# Side-chain swaps in a minibinder against TrkA

The surface this binder covers on TrkA, a Trk system potassium uptake protein from Eubacteriales, is made mostly of beta strands and their neighboring loops. It presents aromatic and aliphatic side chains alongside polar and charged ones. The structures and binding effects described here may be plausible, but they are predictions rather than measurements.

Target sequence: MEMKSFLIIGMGSFGHHLCRSLAENECEIMVVDKDSEAVEDVLPLGVSGRVGDCTNIDVLRSFSIDLFDACFVCMGTNFKNSLQIASFLKELGAKKVYAKADEDIQAKFLKRNGADVVIYPEKNVAEQIAIAASSDNIFDCIPFVEDYYIAEIRPMERWLGRTVVDVNFRARYNLNIVAVKQGENVIPIPGPNYVFNEDEHIMVLGHINDIRRVAY

Starting binder: RSRSFSEFTFAELKEILLIFADQIGLPEPTDEEVKEIKRRTAGRAKTRLEGFRLIFKLAKEFFEELAKQ

Modelled complex:
Amino acid sequence: MEMKSFLIIGMGSFGHHLCRSLAENECEIMVVDKDSEAVEDVLPLGVSGRVGDCTNIDVLRSFSIDLFDACFVCMGTNFKNSLQIASFLKELGAKKVYAKADEDIQAKFLKRNGADVVIYPEKNVAEQIAIAASSDNIFDCIPFVEDYYIAEIRPMERWLGRTVVDVNFRARYNLNIVAVKQGENVIPIPGPNYVFNEDEHIMVLGHINDIRRVAY
Amino acid sequence: RSRSFSEFTFAELKEILLIFADQIGLPEPTDEEVKEIKRRTAGRAKTRLEGFRLIFKLAKEFFEELAKQ
Repeated sequence: MEMKSFLIIGMGSFGHHLCRSLAENECEIMVVDKDSEAVEDVLPLGVSGRVGDCTNIDVLRSFSIDLFDACFVCMGTNFKNSLQIASFLKELGAKKVYAKADEDIQAKFLKRNGADVVIYPEKNVAEQIAIAASSDNIFDCIPFVEDYYIAEIRPMERWLGRTVVDVNFRARYNLNIVAVKQGENVIPIPGPNYVFNEDEHIMVLGHINDIRRVAY
Repeated sequence: RSRSFSEFTFAELKEILLIFADQIGLPEPTDEEVKEIKRRTAGRAKTRLEGFRLIFKLAKEFFEELAKQ
């Protein structure tokens, strides 16, 4: 059984919580920050710590970047440094690079400059909470690509007893039904003759604004 | 010898991925790409709902990579 190894660069709030959560699993963790106190604060979790400036590529070379299963760039408001570090990690052969963004433009540039996964937690969590809190009819809402989401929703009362084609679902709501949920069972692509019923939630793909229109 | 009913068939997975590509306006996956996504889900889920969510995660990764091009 192979133990995974992770590098966390930047020990702000997100990096600290990521470190703690990963440390609850069987994995090896190295953390790096310029601030020696930030590194020392997490050493009791049983992780390895280094003090260094990862905008210096020679510091990154000293860590054998290509041996980590994933590298996380968790810099706070210093976007220029995040961009440099993500680019250097990819240049050094990192298997997978996660990078935190605080603004939409940051996410765009990180994707272009080495990040395999962009983490935008404040936006994503806030959007998910707002959707769940504002509707009794959305049971799950998962971001897909861009502003497209997949959502598990309770069918509207006016759909009940009618088929997908009778409702004119795709044209009227600009959503695709990708599955129907019957408890733990999932029936993919139910088709135009599926009859909406109150015992089955539907899983739809579409733009978040269109999903909101059918959940209220 | 029964298959796990948490797993989706190749045909089911392909149909789901074609709908995703159509909705977001990206190229359709090849059969080899669909097989790879299916392989990555094998044995990873105990329910069809968990299986669908895993397919969703893998599809998201796949289409995000295409969007970079």

The 69-residue binder meets this surface mainly through helices 1 and 3. Each candidate makes one swap in the parent sequence, meaning the best design so far, and is compared with it.

## L49D

Q: Does L49D make the binder bind the target better?

A: No, predicted binding stays about the same. In helix 3, L49 rests against the target's V186. Aspartate keeps that contact and adds a salt bridge to target K181, but binder R53 now sits near that same lysine. The attraction and the repulsion may cancel.

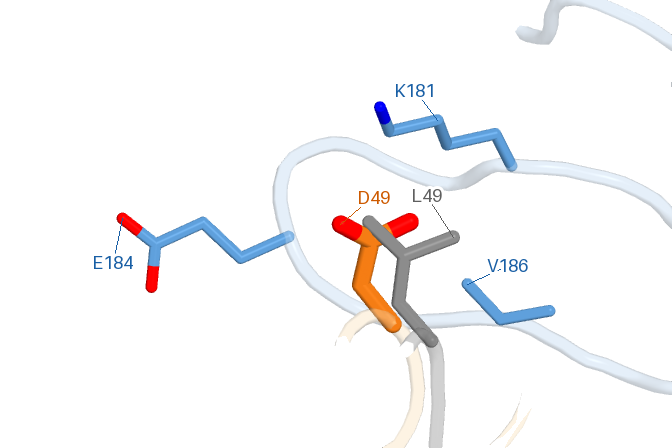
L49D, with the old side chain in gray, the new one in orange, and target residues K181, E184 and V186 in blue. Dashes in these pictures mark polar contacts in a single prediction; the text goes by what most predictions agree on, which may be fewer bonds.

## Q23N

Q: The Q23N candidate is a better binder than the parent sequence. Agree or disagree?

A: Disagree; it is predicted to bind worse. Q23, in helix 1, lies against target Y148, L205 and G206 and hydrogen-bonds to N176. With asparagine, the complex cannot be modelled reliably. The amide remains, but a side chain one carbon shorter may not reach its partner.

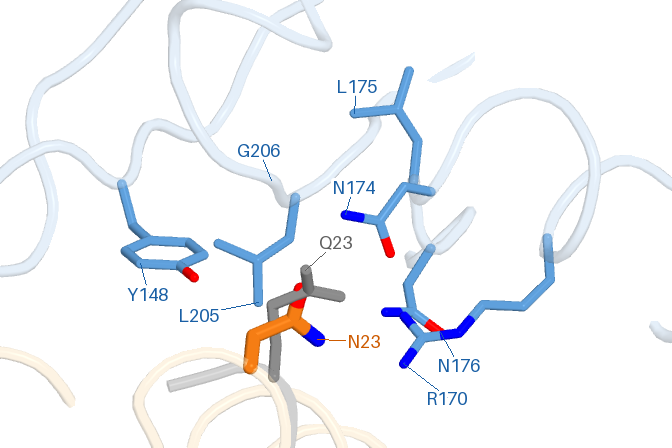
Q23N among target residues including Y148, N176, L205 and G206.

## I24W

Q: Does the I24W candidate hold on to the target more tightly?

A: Seemingly not; its predicted grip loosens. I24 in helix 1 nestles against target F144, V145 and Y148. The tryptophan version has no dependable bound structure to inspect, though its double ring is plausibly a poor fit for this space.

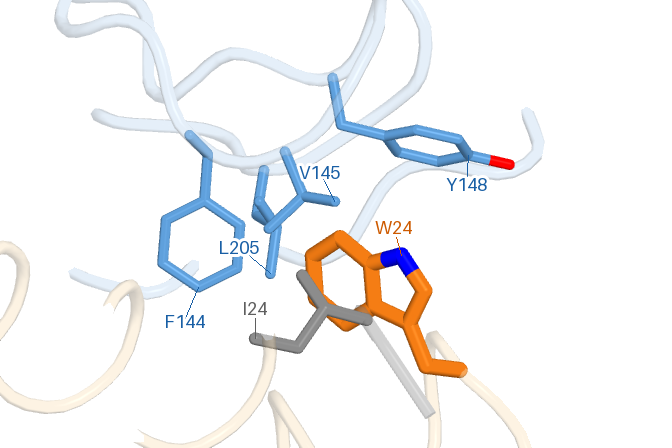
I24W with target F144, V145, Y148 and L205.

## E12F

Q: What impact does E12F have on binding strength?

A: Computed binding strength is essentially unaffected. E12 in helix 1 only grazes target P188. Phenylalanine makes fuller contact, and binder F52 also comes to touch that proline. Aromatic rings often pair well with proline, but the added contact brings no clear benefit here.

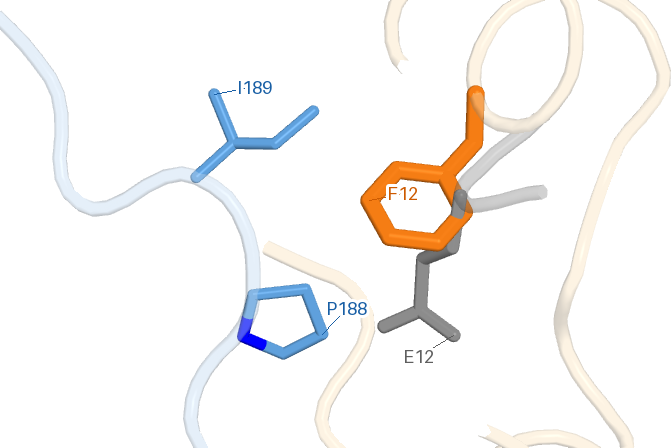
E12F beside target P188 and I189.

## I19T

Q: If the I19T candidate were made, would it lose grip on the target?

A: No, its grip is expected to tighten. In helix 1, threonine touches target N176 and I189 just as isoleucine does. Elsewhere, binder Q23 settles against N176, and binder K68 gains a salt bridge to target D116. A smaller, more polar side chain may be a better neighbor for the asparagine. I19T joins the parent sequence.

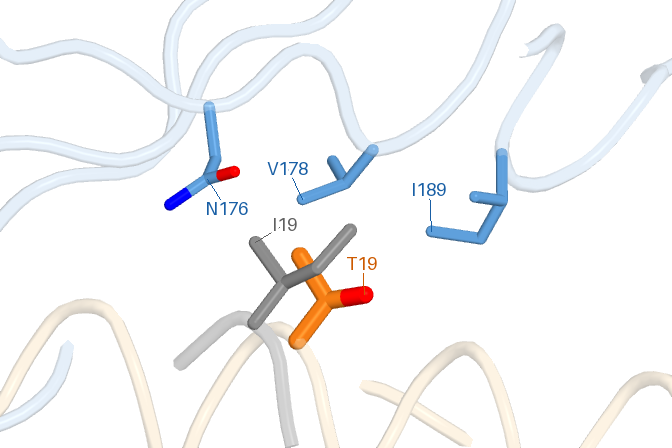
I19T with target N176, V178 and I189.

## E15K

Q: A quick check on E15K: gain, loss, or wash?

A: A predicted wash. Both glutamate and lysine lean on target I189 from helix 1. That contact probably uses the carbon stem of either side chain, leaving the charge at the tip unimportant.

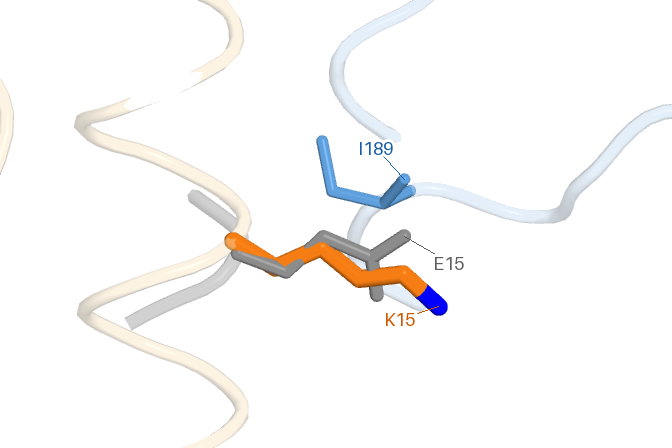
E15K next to target I189.

## L49D on the I19T background

Q: With T19 in place, does L49D improve binding?

A: No, modelled binding stays about level. In this parent sequence, L49 touches target K181 and V186. Aspartate forms a salt bridge with K181 but gives up V186, apparently an even trade, so leucine stays.

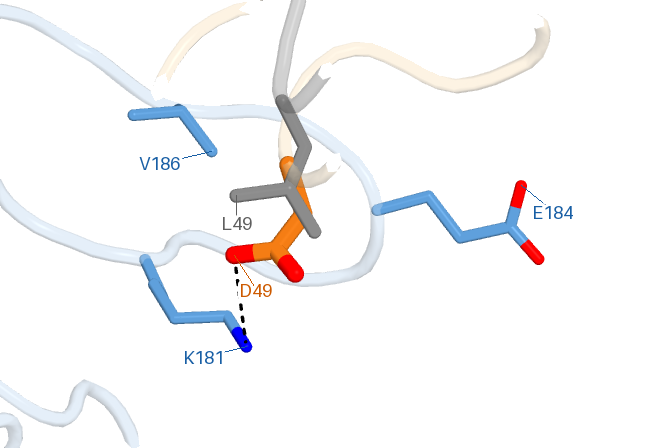
L49D near target K181, E184 and V186.

## F52L

Q: The F52L candidate binds better than the parent sequence. Agree or disagree?

A: Agree, it is predicted to bind better. F52 in helix 3 presses on target V178, A179, V186 and M203, whereas leucine only brushes the last three. Meanwhile, binder F56 leaves target I142 and F144 for V178 and M203. The smaller residue may let that neighboring ring sit more comfortably on the nonpolar strands. F52L is carried forward.

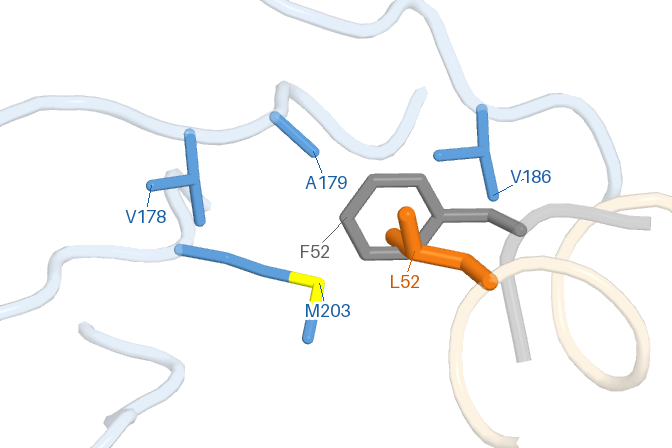
F52L with target V178, A179, V186 and M203.

## I24T

Q: Does the I24T candidate grip the target more tightly?

A: Seemingly not; its computed hold weakens. Binder I24 now contacts target F144 and Y148, and threonine touches both plus V145, so lost contacts do not explain the drop. A hydroxyl may be costly to bury here. Together with I24W, this suggests a preference for a medium-sized, nonpolar side chain.

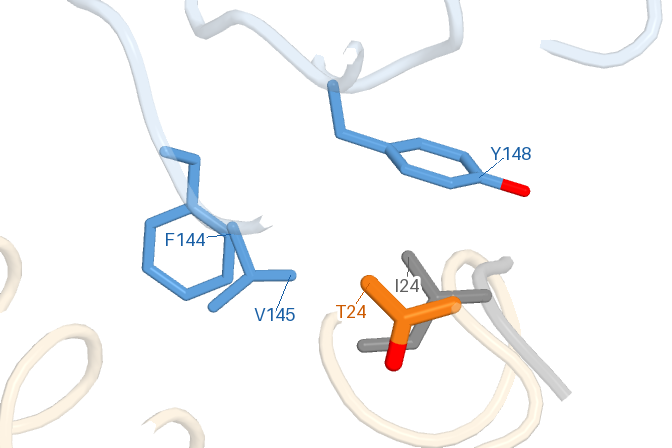
I24T beside target F144, V145 and Y148.

## E64P

Q: How does E64P affect binding strength?

A: Predicted binding strength falls sharply. E64 in helix 3 skims target F144 and V145, while proline makes no lasting contact. Other binder residues shift too: T19 trades target I189 for V178, L49 gains M203, R53 gains I142, and F56 loses V178 and M203. Proline lacks the backbone NH that a helix relies on, so it probably distorts helix 3 and unsettles the wider interface.

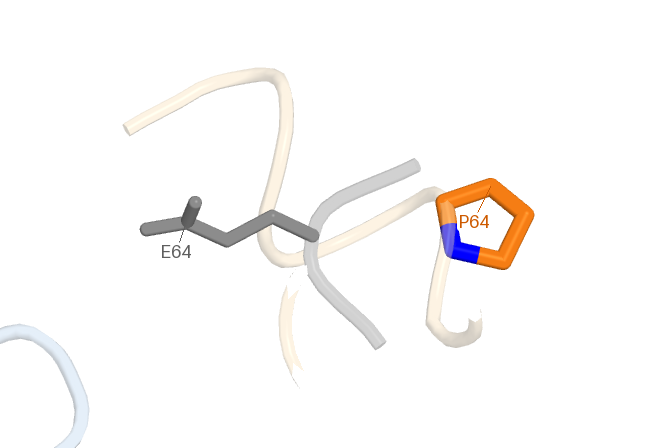
E64P, with the old binder laid onto the new pose and no target residue close enough to draw.

## R3S

Q: Would a binder carrying R3S lose grip on the target?

A: No, its expected grip stays about the same. Position 3 lies in the binder's opening loop, where neither arginine nor serine keeps up any contact with the target.

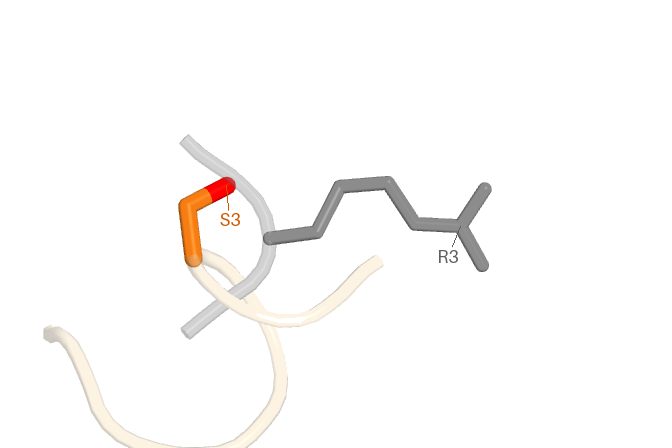
R3S, with no target residue near enough to show.

## F5E

Q: Is F5E a gain, a loss, or a wash?

A: A wash, by prediction. Replacing a ring with an acid is a big chemical change, but in this same binder loop neither side chain consistently meets the target.

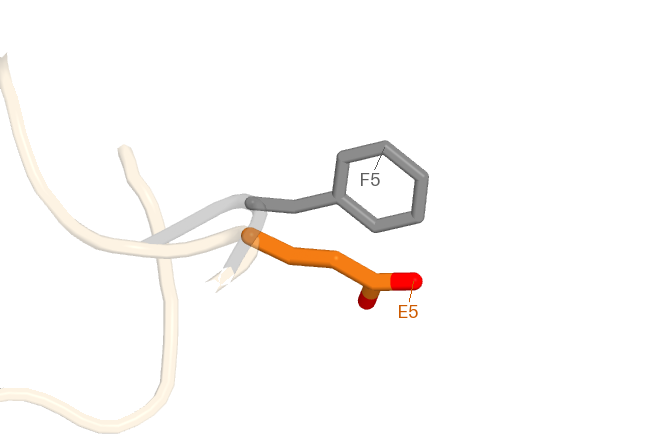
F5E, with the old binder overlaid on the new pose and no target residue within drawing range.

## F20L

Q: Does F20L help the binder bind better?

A: No, predicted binding hardly changes. F20 in helix 1 sits on target F144, V178 and L205, and leucine keeps all but V178. Binder Q23 gains a hydrogen bond to target R170 but loses one to the backbone of N176, while binder F56 lets go of target M203. These changes seem to balance out.

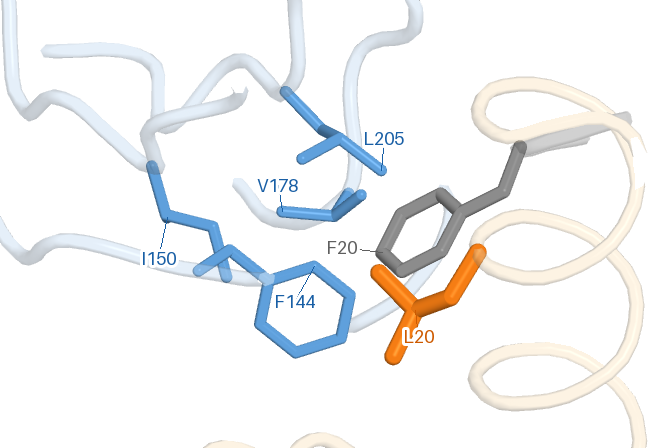
F20L with target F144, I150, V178 and L205.

## F20M

Q: The F20M candidate improves on the parent sequence. Agree or disagree?

A: Agree, its modelled binding is stronger. Like leucine, methionine keeps target F144 and L205, drops V178, and comes with a hydrogen bond from binder Q23 to target R170. This time, the bond to N176's backbone and the F56 contact with M203 both survive. Binder I24 and R48 also pick up target V145 and V186, respectively, although Q23 loses Y148. Methionine's flexible, unbranched chain may fill the space while accommodating its neighbors better than leucine does. F20M is kept.

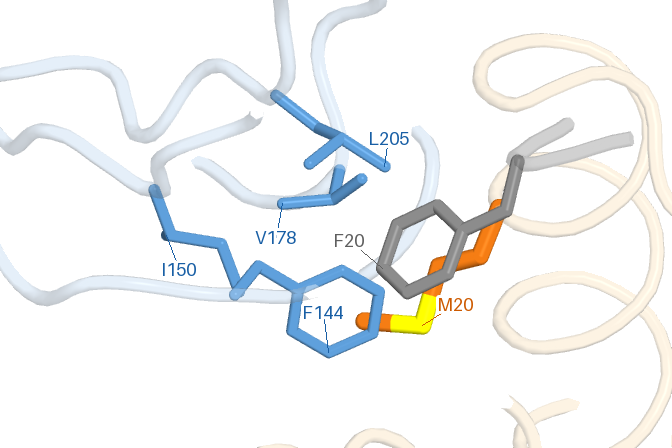
F20M with target F144, I150, V178 and L205.

## E64F

Q: Does the E64F candidate hold the target more firmly?

A: Seemingly not; its predicted grip slackens. Glutamate lightly touches target F144 and V145, and phenylalanine merely grazes V145. Binder I24 loses its contact with V145, and binder K60 loses its hydrogen bond to the backbone of F144. As with proline, the harm appears to be indirect, so E64 stays.

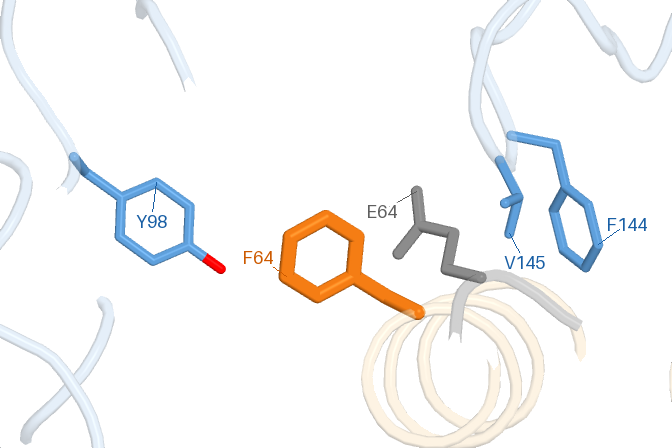
E64F near target Y98, F144 and V145.

## I19T+F20M+F52L

The best design overall carries I19T+F20M+F52L. It is predicted to bind far better than the starting binder, and its interface is modelled with confidence.

Final binder: RSRSFSEFTFAELKEILLTMADQIGLPEPTDEEVKEIKRRTAGRAKTRLEGLRLIFKLAKEFFEELAKQ

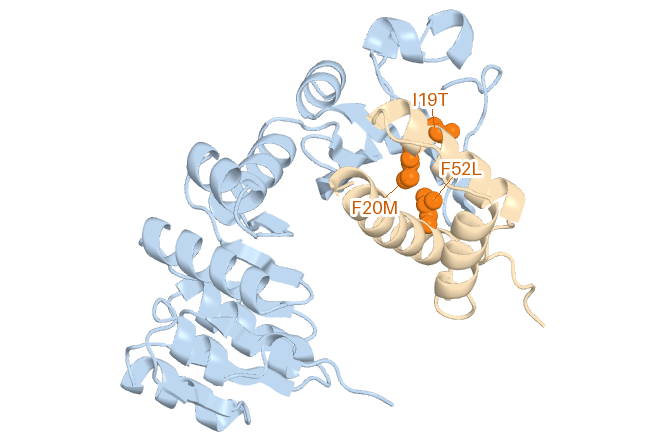
The whole final complex, with the target in pale blue, the binder in pale orange, and side chains that differ from the start as orange spheres.

## What this target wants from a binder

The predictions favor a nonpolar core in which fit matters more than bulk. Binder M20, I24, A59, K60 and F63 gather around target F144, while L52 and F56 cover M203, and F8 and I16 meet the loop-side patch at P188. Flexible methionine is preferred at position 20, leucine over phenylalanine at 52, and isoleucine over a larger or more polar residue at 24.

Around target N176, they favor polar partners: a small threonine at binder position 19 and the full reach of glutamine at 23. The final model also has salt bridges from binder D22 to target R170 and from binder R53 to target D140, plus hydrogen bonds from R48 and K60 to the target's backbone, though no candidate swaps these binder residues.

The swaps tried at binder positions 3, 5, 12, 15 and 49 make little computed difference, even when they add a salt bridge or an aromatic contact. The predictions argue against shortening Q23, putting tryptophan or threonine at 24, and replacing E64 with phenylalanine or, above all, helix-breaking proline.